An arginine on an exposed loop sat at the centre of this site, with a glutamate to one side and a valine-aspartate-lysine stretch to the other. The target was a domain of the cation-independent mannose-6-phosphate receptor (UniProt P08169), and the binder was an antibody Fv.

Target: LLCGVSDGKQRFDLSALARHSELEQNWEAVDGSQREAEKKHFFINICHRVLQTGQARGCPEDAAVCAVDKNGSKNLGRFISSPTREKGNIQLSYSDGDECGGGQKIITNITLMCKPGDLESAPVLTTSRADGCFYEFEWRTAAACVL

Starting Fv: VH: QVQLVQSGAEVKKPGASVKVSCKAFGYTFTDYWLHWVRQAPGQGLEWVGWINPNSGGTKYAQKFKGRVTMTRDTSISTAYMELSRLRSDDTAVYYCARDEGYSYGFFDYWGQGTMVTVSS VL: DIQMTQSPSSVSASVGDRVTIACRASQSISSYLNWYQQRPGKAPQLLIYAASSLQSGVPSRFSGSGSGTDFTLTINSLQPEDFATYYCQQSYRYPYTFGGGTKLEIK

Folding the sequences together gives this model.
């Protein structure tokens, strides 16, 4: 598996966003549409499983995205495919998450968009499908810019 | 008042199994995770694992995998820990303890403990 | 597994004394460190969570400090009911682990 993509002329590398050490922190997003006690926290890594520490300590071992709430944690997808170019952006598709009904497994897509000079951004939840089987995040970051 | 009440002391022979119960009072049983922690005589505390009473999900310390089973009956607000293939070094007081869940992982209420003695 | 080392293993002190108990983790645990008191024949009781937060109903003479690997529990002006064994516990990652305990005895 690669943590980058090349389309023949341009090269992209997301490795700067990967978190490997327990001294680092997972990326985090919150579904702010819910009351505080019912809020779902998303722990996200790039090209790597989430770090199983702190509030993410109970996340499944191979989750690249993990949702945590008062009822526990869920695997929202694994890093088993390399990033791709999609409509001028970079997409990571994390698949083979937990079962979510009808024999389906959860998939999470992260769309990374070049924003030159911005290294202080964070992923933002943009889609949480009602059946619980699909999640989408957008992330504007200098790390998604061409090399 | 939050209270966790455990079953009484047990004396077992090596190779047997024991099942300890922990009944919860004074709070919504399914809202909090329950942990099991043991203490050998004169020694410190050792974490065994947890159960989420809402889902039935469990996690066990590696040392106990294959020998411990945690279950619950939500209709009577009771959690159970069963430990099989008992050895003399399983002699300990077994506590159930309530966890707030996913924040700082602390045990705010404890059962009174259940002494399990394993001897030939 | 994260090993938790407590020191001293025991201490003798008098009513009114100030006592400090140390707990060291084998790796950084941020502030995921909790303290318990255990009186003889009783279950442990929570004193401090998240390194420094005082549990409801615990007297203000107890305080906790530290972050990373080194943590302390301080008891100001010891009272007769404080003579007990004290344990630290990390909750940074599974399995949860406890220190070996510090027995506080009356001099």
């Amino acid at each position: 598996l690669l943590c980058g993509v090349s389309d023949g002329k341009q090269r992209f590398d997301l490795s700067a966003l990967a978190r490997h050490s327990e001294l680092e922190q997972n990326w985090e997003a919150v579904d702010g549409s819910q009351r505080e006690a019912e809020k779902k926290h998303f722990f996200i890594n790039i090209c790597h499983r989430v770090l199983q520490t702190g509030q993410a300590r109970g996340c499944p071992e191979d989750a690249a995205v993990c949702a945590v709430d008062k009822n526990g944690s869920k695997n929202l997808g694994r890093f088993i495919s390399s990033p791709t170019r999609e409509k001028g952006n970079i997409q990571l598709s994390y698949s083979d998450g937990d079962e979510c009904g009808g024999g389906q497994k959860i998939i999470t897509n992260i769309t990374l968009m070049c924003k030159p000079g911005d290294l202080e951004s964070a992923p933002v939840l943009t889609t949480s499908r009602a059946d619980g089987c699909f999640y989408e995040f957008e992330w504007r970051t200098a790390a998604a810019c061409v090399l | 008042q939050v209270q966790l009440v455990q079953s009484g002391a047990e004396v077992k022979k090596p190779g047997a199994s024991v099942k300890v119960s922990c009944k919860a009072f004074g709070y919504t049983f399914t809202d909090y995770w329950l942990h099991w922690v043991r203490q050998a005589p004169g020694q410190g505390l050792e974490w065994v694992g947890w159960i989420n009473p809402n889902s039935g999900g469990t996690k066990y310390a590696q040392k106990f995998k294959g020998r411990v089973t945690m279950t619950r009956d939500t209709s009577i607000s009771t959690a159970y820990m069963e430990l099989s293939r008992l050895r003399s070094d399983d002699t300990a007081v077994y506590y159930c303890a309530r966890d707030e869940g996913y924040s700082y992982g602390f045990f705010d209420y404890w059962g009174q403990g259940t002494m399990v003695t394993v001897s030939s | 597994d994260i090993q938790m080392t407590q020191s001293p293993s025991s201490v003798s002190a008098s009513v009114g004394d100030r006592v400090t108990i140390a707990c060291r983790a084998s790796q950084s645990i941020s502030s995921y460190l909790n303290w318990y008191q255990q009186r003889p024949g009783k279950a442990p009781q929570l004193l401090i969570y998240a390194a420094s937060s005082l549990q409801s109903g615990v007297p203000s003479r107890f305080s906790g400090s530290g972050s990373g690997t080194d943590f302390t529990l301080t008891i100001n002006s010891l009272q007769p009911e404080d003579f007990a064994t004290y344990y630290c516990q990390q909750s940074y990652r599974y399995p949860y682990t406890f220190g070996g305990g510090t027995k506080l005895e009356i001099k």

All structures and binding effects here were predicted by computation, and none was measured at the bench. Numbering runs sequentially along each chain. Binder residues are labelled heavy or light, and all others are the target's.

The first mutant combined heavy W33Y, heavy K59Y and light Y94I. Heavy Trp33 had rested against Gly72 and light Tyr94 against Arg57, while heavy Lys59 had no regular partner. Predicted binding was greatly diminished. The model found no reliable placement for the Fv, so contacts could not show which swap hurt.

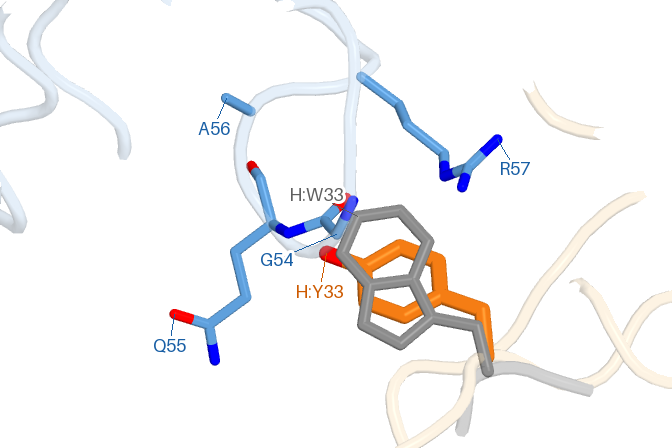
Heavy W33Y near target Gly54 to Arg57, with the old binder overlaid on the new pose (old side chain gray, new orange, target blue). Each close-up shows one of several predicted models, with close polar atoms joined by dashes; only those that persist from model to model count as bonds in the text.

Heavy Y102D, light Y32T and light Y92E replaced three tyrosines. The first had lain along Val68, Asp69 and Lys70, the second had touched Gly54, and the third had covered Thr53 while hydrogen bonding to the Glu22 and Gly54 backbones. In terms of computed binding, this was a long step backward from the start. No dependable pose emerged, perhaps because smaller polar side chains could not cover what three rings had.

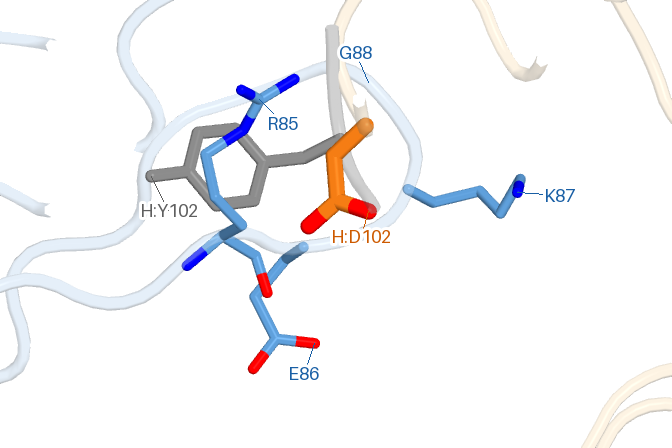
Heavy Y102D near target Arg85 to Gly88, with the old binder overlaid on the new pose.

Heavy Y102W and light Y92K revisited two of those tyrosines, alongside light R93H, whose arginine had formed a salt bridge with Glu22. Once these swaps were made, the modelled interaction was badly undermined. The docking became uncertain. Histidine is mostly neutral, so losing the charge pair was one plausible cause.

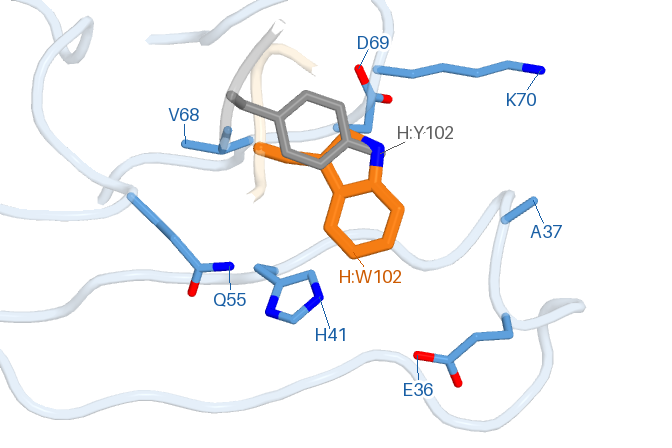
Heavy Y102W with target His41, Gln55 and Val68 to Lys70.

Heavy W33Y and light Y94I returned, at the positions facing Gly72 and Arg57, with heavy K59N at the idle lysine and light Y92W over Thr53. After these swaps, the binder was predicted to bind tighter, and it became the running best. Light Trp92 gave up the hydrogen bond to Glu22 but spread across Thr53 and Gly54, keeping its backbone bond to the latter. Heavy Tyr33 still met Gly72, light Ile94 only grazed Arg57, and heavy Trp50 gained contact with Gly58. Glycine leaves its backbone accessible, which may have suited the broader ring.

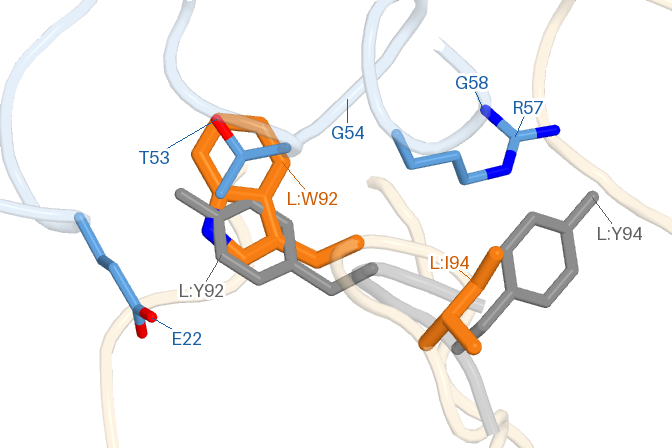
Light Y92W and Y94I with target Glu22, Thr53, Gly54, Arg57 and Gly58.

Next came heavy G57Y, light S91D and light W92Y. Heavy Gly57 had no lasting contact, light Ser91 had bonded to Arg57 through its backbone, and light Trp92 had covered Thr53 and Gly54. The prediction was a binder far looser than the running best. There was no trustworthy pose to inspect, though an aspartate would add nothing directly to a backbone bond and could be costly to bury.

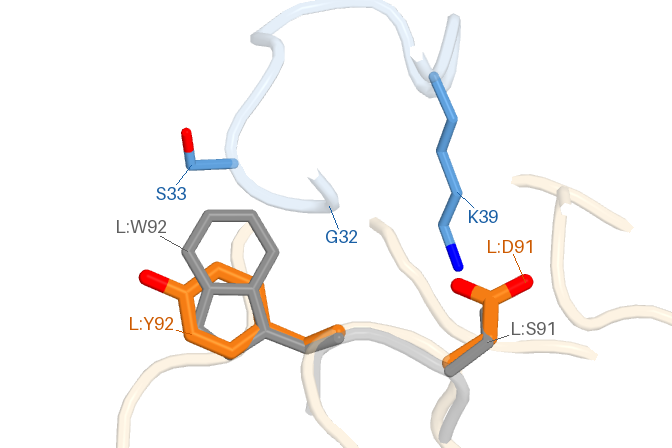
Light W92Y and S91D near target Gly32, Ser33 and Lys39, with the old binder overlaid on the new pose.

Heavy N59K and light W92Y restored two starting residues, replacing an unengaged asparagine and the tryptophan over Thr53 and Gly54. Predicted binding was slightly diminished. Light Tyr92 covered the same pair and regained its Glu22 bond, and heavy Lys59 stayed idle, so the contacts did not explain the dip. This mutant differed from the first only at heavy 59, which implicated tyrosine there in that much larger loss.

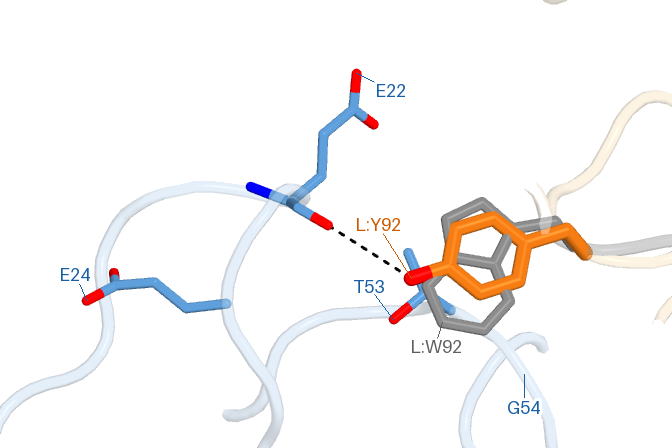
Light W92Y with target Glu22, Glu24, Thr53 and Gly54.

Heavy G101W was paired with light R93K. The glycine had just brushed Arg57, and the arginine had paired with Glu22. For modelled binding, this was an improvement over the running best, and both swaps were kept. Heavy Trp101 lay against Val68 and Gly72, and its backbone hydrogen bonded to Arg57. Light Lys93 simply preserved the salt bridge, so the added nonpolar contact seemed the likelier source of the gain, although the swaps were not separated.

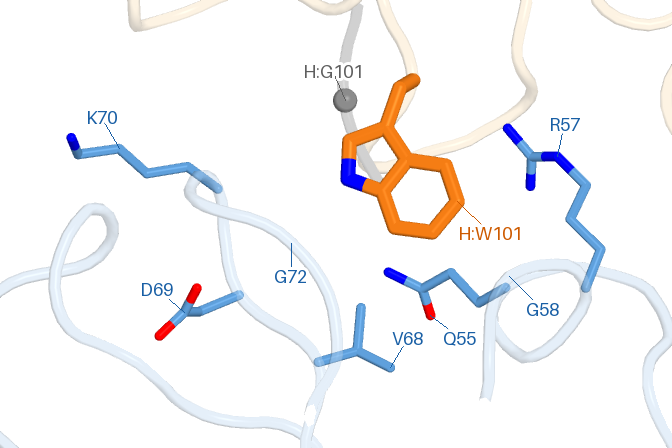
Heavy G101W with target Arg57, Val68 to Lys70 and Gly72.

Heavy W101P, light W92Y and light K93R then changed the residues facing Val68, Thr53 and Glu22, respectively. With these in place, the computed interaction was severely weakened. The light chain kept its contacts and added others, but heavy Pro101 touched only Lys70 and Gly72, losing Val68 and the Arg57 bond. Proline's small ring and restricted backbone may have fitted this loop poorly.

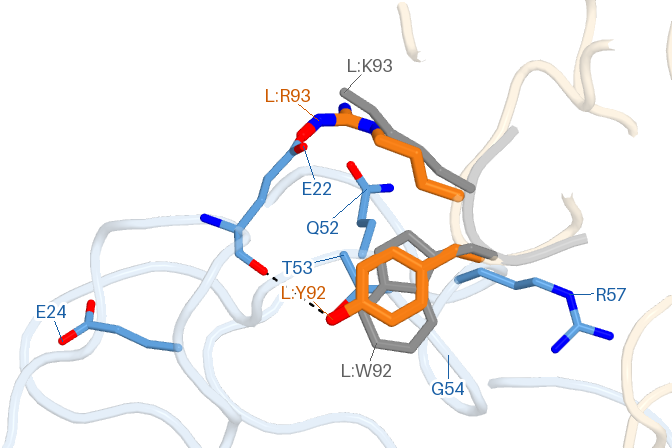
Light W92Y and K93R with target Glu22, Thr53, Gly54 and Arg57.

Another mutant carried heavy Y102R with light Y32H, K93Y and Y96Q. Heavy Tyr102 had engaged His41, Gln55 and Val68 to Lys70. Light Tyr32 had met Gly54 and Gln55, light Lys93 had held Glu22, and light Tyr96 had hydrogen bonded to Arg57. Afterward, the binder was expected to bind much more loosely. It had no well-defined pose, plausibly because so many parts of the interface were disturbed together.

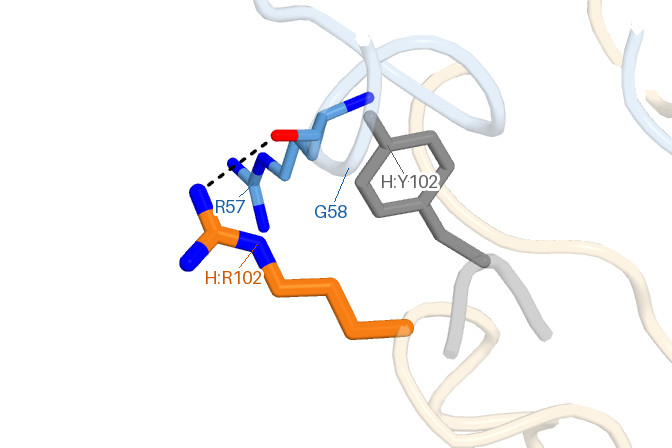
Heavy Y102R near target Arg57 and Gly58, with the old binder overlaid on the new pose.

Heavy W50K, N52Q and N54V came with light Y96D. Heavy Trp50 had covered Gly58, heavy Asn52 had bonded to the Asn71 backbone, heavy Asn54 had skimmed Asn71, and light Tyr96 had bonded to Arg57. The model placed this binder far below the running best. Yet light Asp96 and heavy Asp99 both formed salt bridges with Arg57, and heavy Gln52 and Val54 gained contact around Asn71. Heavy Lys50 lost Gly58. Trading two aromatics for charges probably cost more in packing and desolvation than the new bonds repaid.

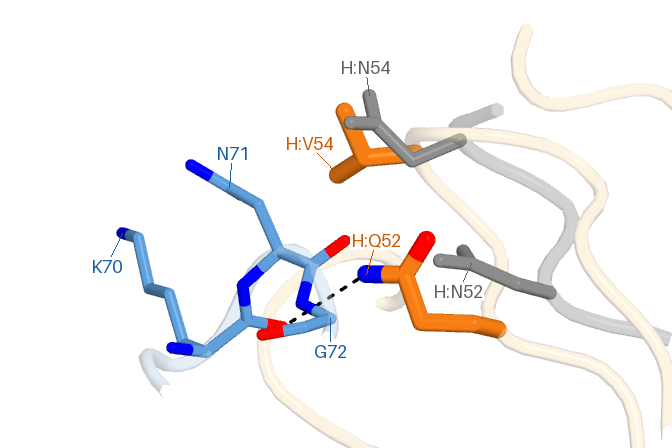
Heavy N52Q and N54V with target Lys70, Asn71 and Gly72.

Heavy W101G, light W92Y and light K93R put starting residues back in place of those touching Val68 and Gly72, Thr53 and Gly54, and Glu22. Predicted binding was sharply diminished, and the pose became unreliable. Losing heavy Trp101 was the obvious suspect. However, the earlier N59K/W92Y mutant differed only at heavy 59 and had held its pose, so that explanation was incomplete.

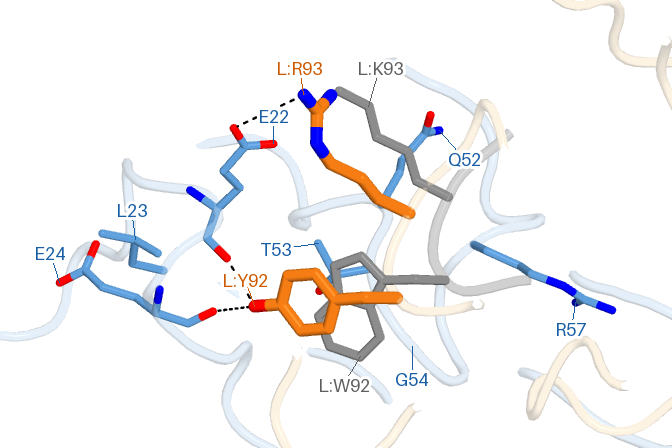
Light W92Y and K93R with target Glu22 to Glu24, Gln52 to Gly54 and Arg57.

The same light W92Y and K93R, facing Thr53, Gly54 and Glu22, were then combined with heavy D99E and E100D, where neither acid had touched the target consistently. In terms of predicted binding, this was a step forward, and all four swaps joined the running best. Heavy Glu99 formed a salt bridge with Arg57, while heavy Asp100 stayed unengaged. Light Tyr92 bonded to the Glu22 backbone, light Arg93 kept the salt bridge, and heavy Asn54 picked up Lys70 and Asn71. Glutamate's extra methylene may have let it reach Arg57 with the surrounding aromatics still in place.

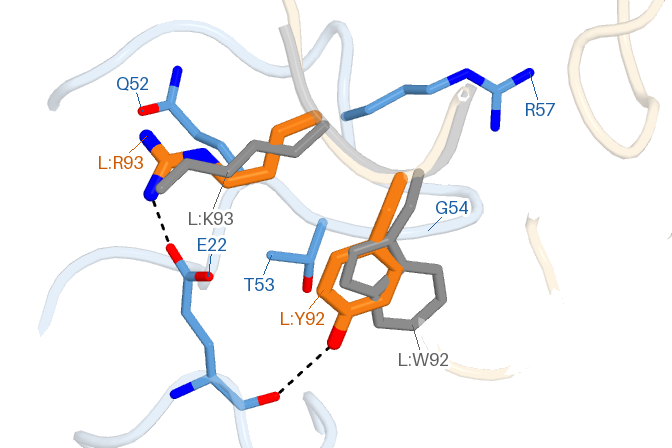
Light W92Y and K93R with target Glu22, Gln52 to Gly54 and Arg57.

Heavy N59R replaced the still unengaged asparagine, while light Y92W and R93K switched the pair at Glu22, Thr53 and Gly54 again. Once they were made, the modelled interaction was slightly strengthened, and this became the running best. Heavy Arg59 hydrogen bonded to the Gly58 and Cys59 backbones. The light pair kept its contacts, apart from the tyrosine's bond to Glu22. Arginine's length and multiple donors probably allowed bonds that neither lysine nor asparagine had made at heavy 59.

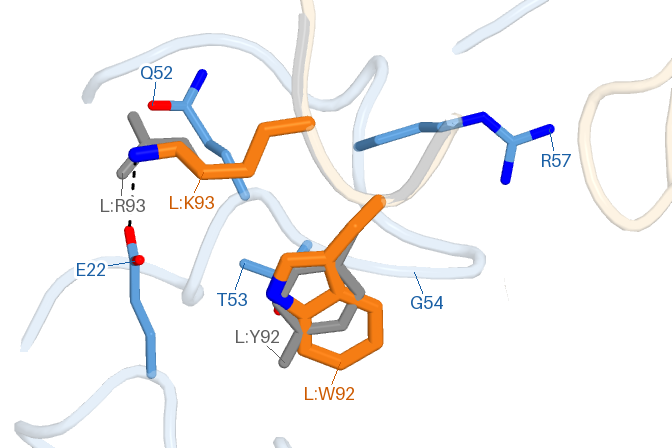
Light Y92W and R93K with target Glu22, Gln52 to Gly54 and Arg57.

Heavy S55D and light Y32H altered a serine bonded to the Asn71 backbone and a tyrosine that had covered Gly54 and bonded to Gln55. After these swaps, the binder was predicted to bind far more loosely. Heavy Asp55 hardly reached Asn71, and light His32 kept only Gly54. Heavy Trp101 and Tyr102 found Ala37 and Phe43, but heavy Asn52 and light Gln27 lost their contacts. Histidine was probably too short for Gln55, and a charged aspartate cannot donate a hydrogen bond as serine can.

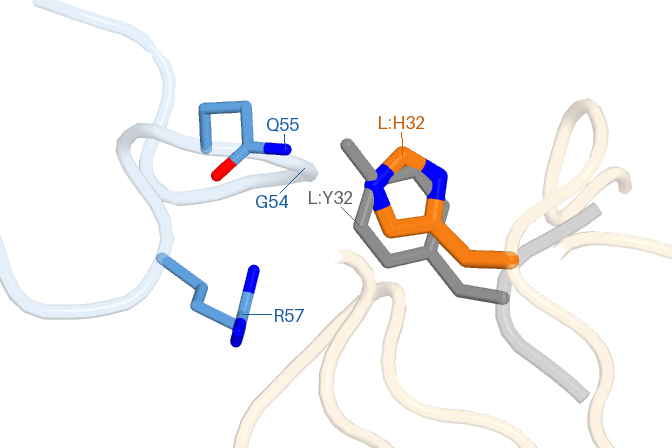
Light Y32H with target Gly54, Gln55 and Arg57.

Heavy G105Q and light Q27Y enlarged a glycine at the fringe of Arg57 and a glutamine hydrogen bonded to Glu22. The computed result was a binder much looser than the running best. Heavy Gln105 pressed against Arg57, and light Tyr27 kept the Glu22 bond while adding Leu23. Elsewhere, heavy Trp101 gained contact with Arg57, but heavy Asp31 and Asn52 both lost Lys70. Crowding beside Arg57 may have shifted the heavy loops.

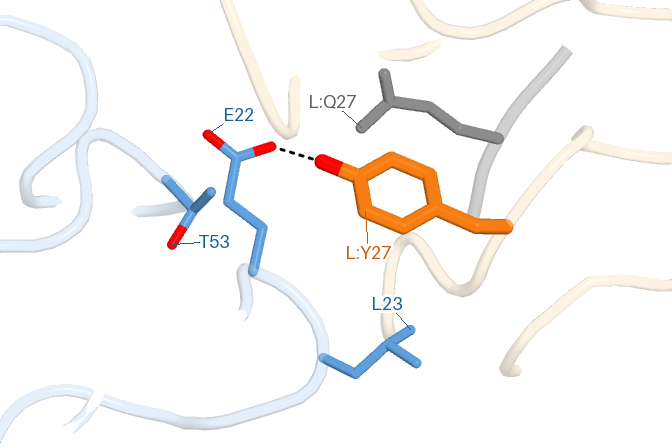
Light Q27Y with target Glu22, Leu23 and Thr53.

The best design overall carried heavy W33Y, K59R, D99E, E100D and G101W with light Y92W, R93K and Y94I. It was predicted to bind far better than the start, with a confidently modelled interface.

Final Fv: VH: QVQLVQSGAEVKKPGASVKVSCKAFGYTFTDYYLHWVRQAPGQGLEWVGWINPNSGGTRYAQKFKGRVTMTRDTSISTAYMELSRLRSDDTAVYYCAREDWYSYGFFDYWGQGTMVTVSS VL: DIQMTQSPSSVSASVGDRVTIACRASQSISSYLNWYQQRPGKAPQLLIYAASSLQSGVPSRFSGSGSGTDFTLTINSLQPEDFATYYCQQSWKIPYTFGGGTKLEIK

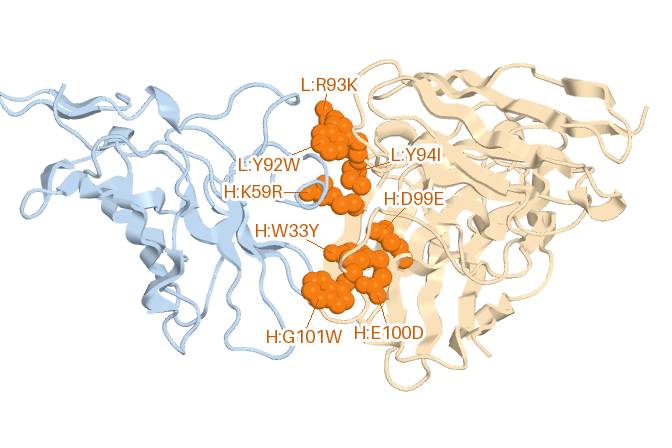
The final complex, with the target pale blue, the binder pale orange and the changed side chains as orange spheres.

The predictions favored surrounding target Arg57 with a glutamate at heavy 99, a tyrosine at light 96 and backbone bonds from light Ser91 and heavy Ser103. They favored aromatics on either side: heavy Trp101 over His41 and Val68 to Lys70, heavy Tyr102 and light Tyr32 at Gln55, heavy Trp50 on Gly58, and tryptophan or tyrosine at light 92 over Thr53 and Gly54. At the rim, they preferred lysine or arginine at light 93 for Glu22, small neutral polar residues at heavy 52, 54 and 55 for the Lys70 and Asn71 backbones, and, more tentatively, arginine at heavy 59.

They disfavored mutants that traded interface aromatics for charged or smaller residues, put tyrosine at heavy 59, or enlarged heavy Gly105 and light Gln27 together. Because the swaps came in groups, most of these preferences were inferences, and extra contacts alone did not reliably signal tighter predicted binding.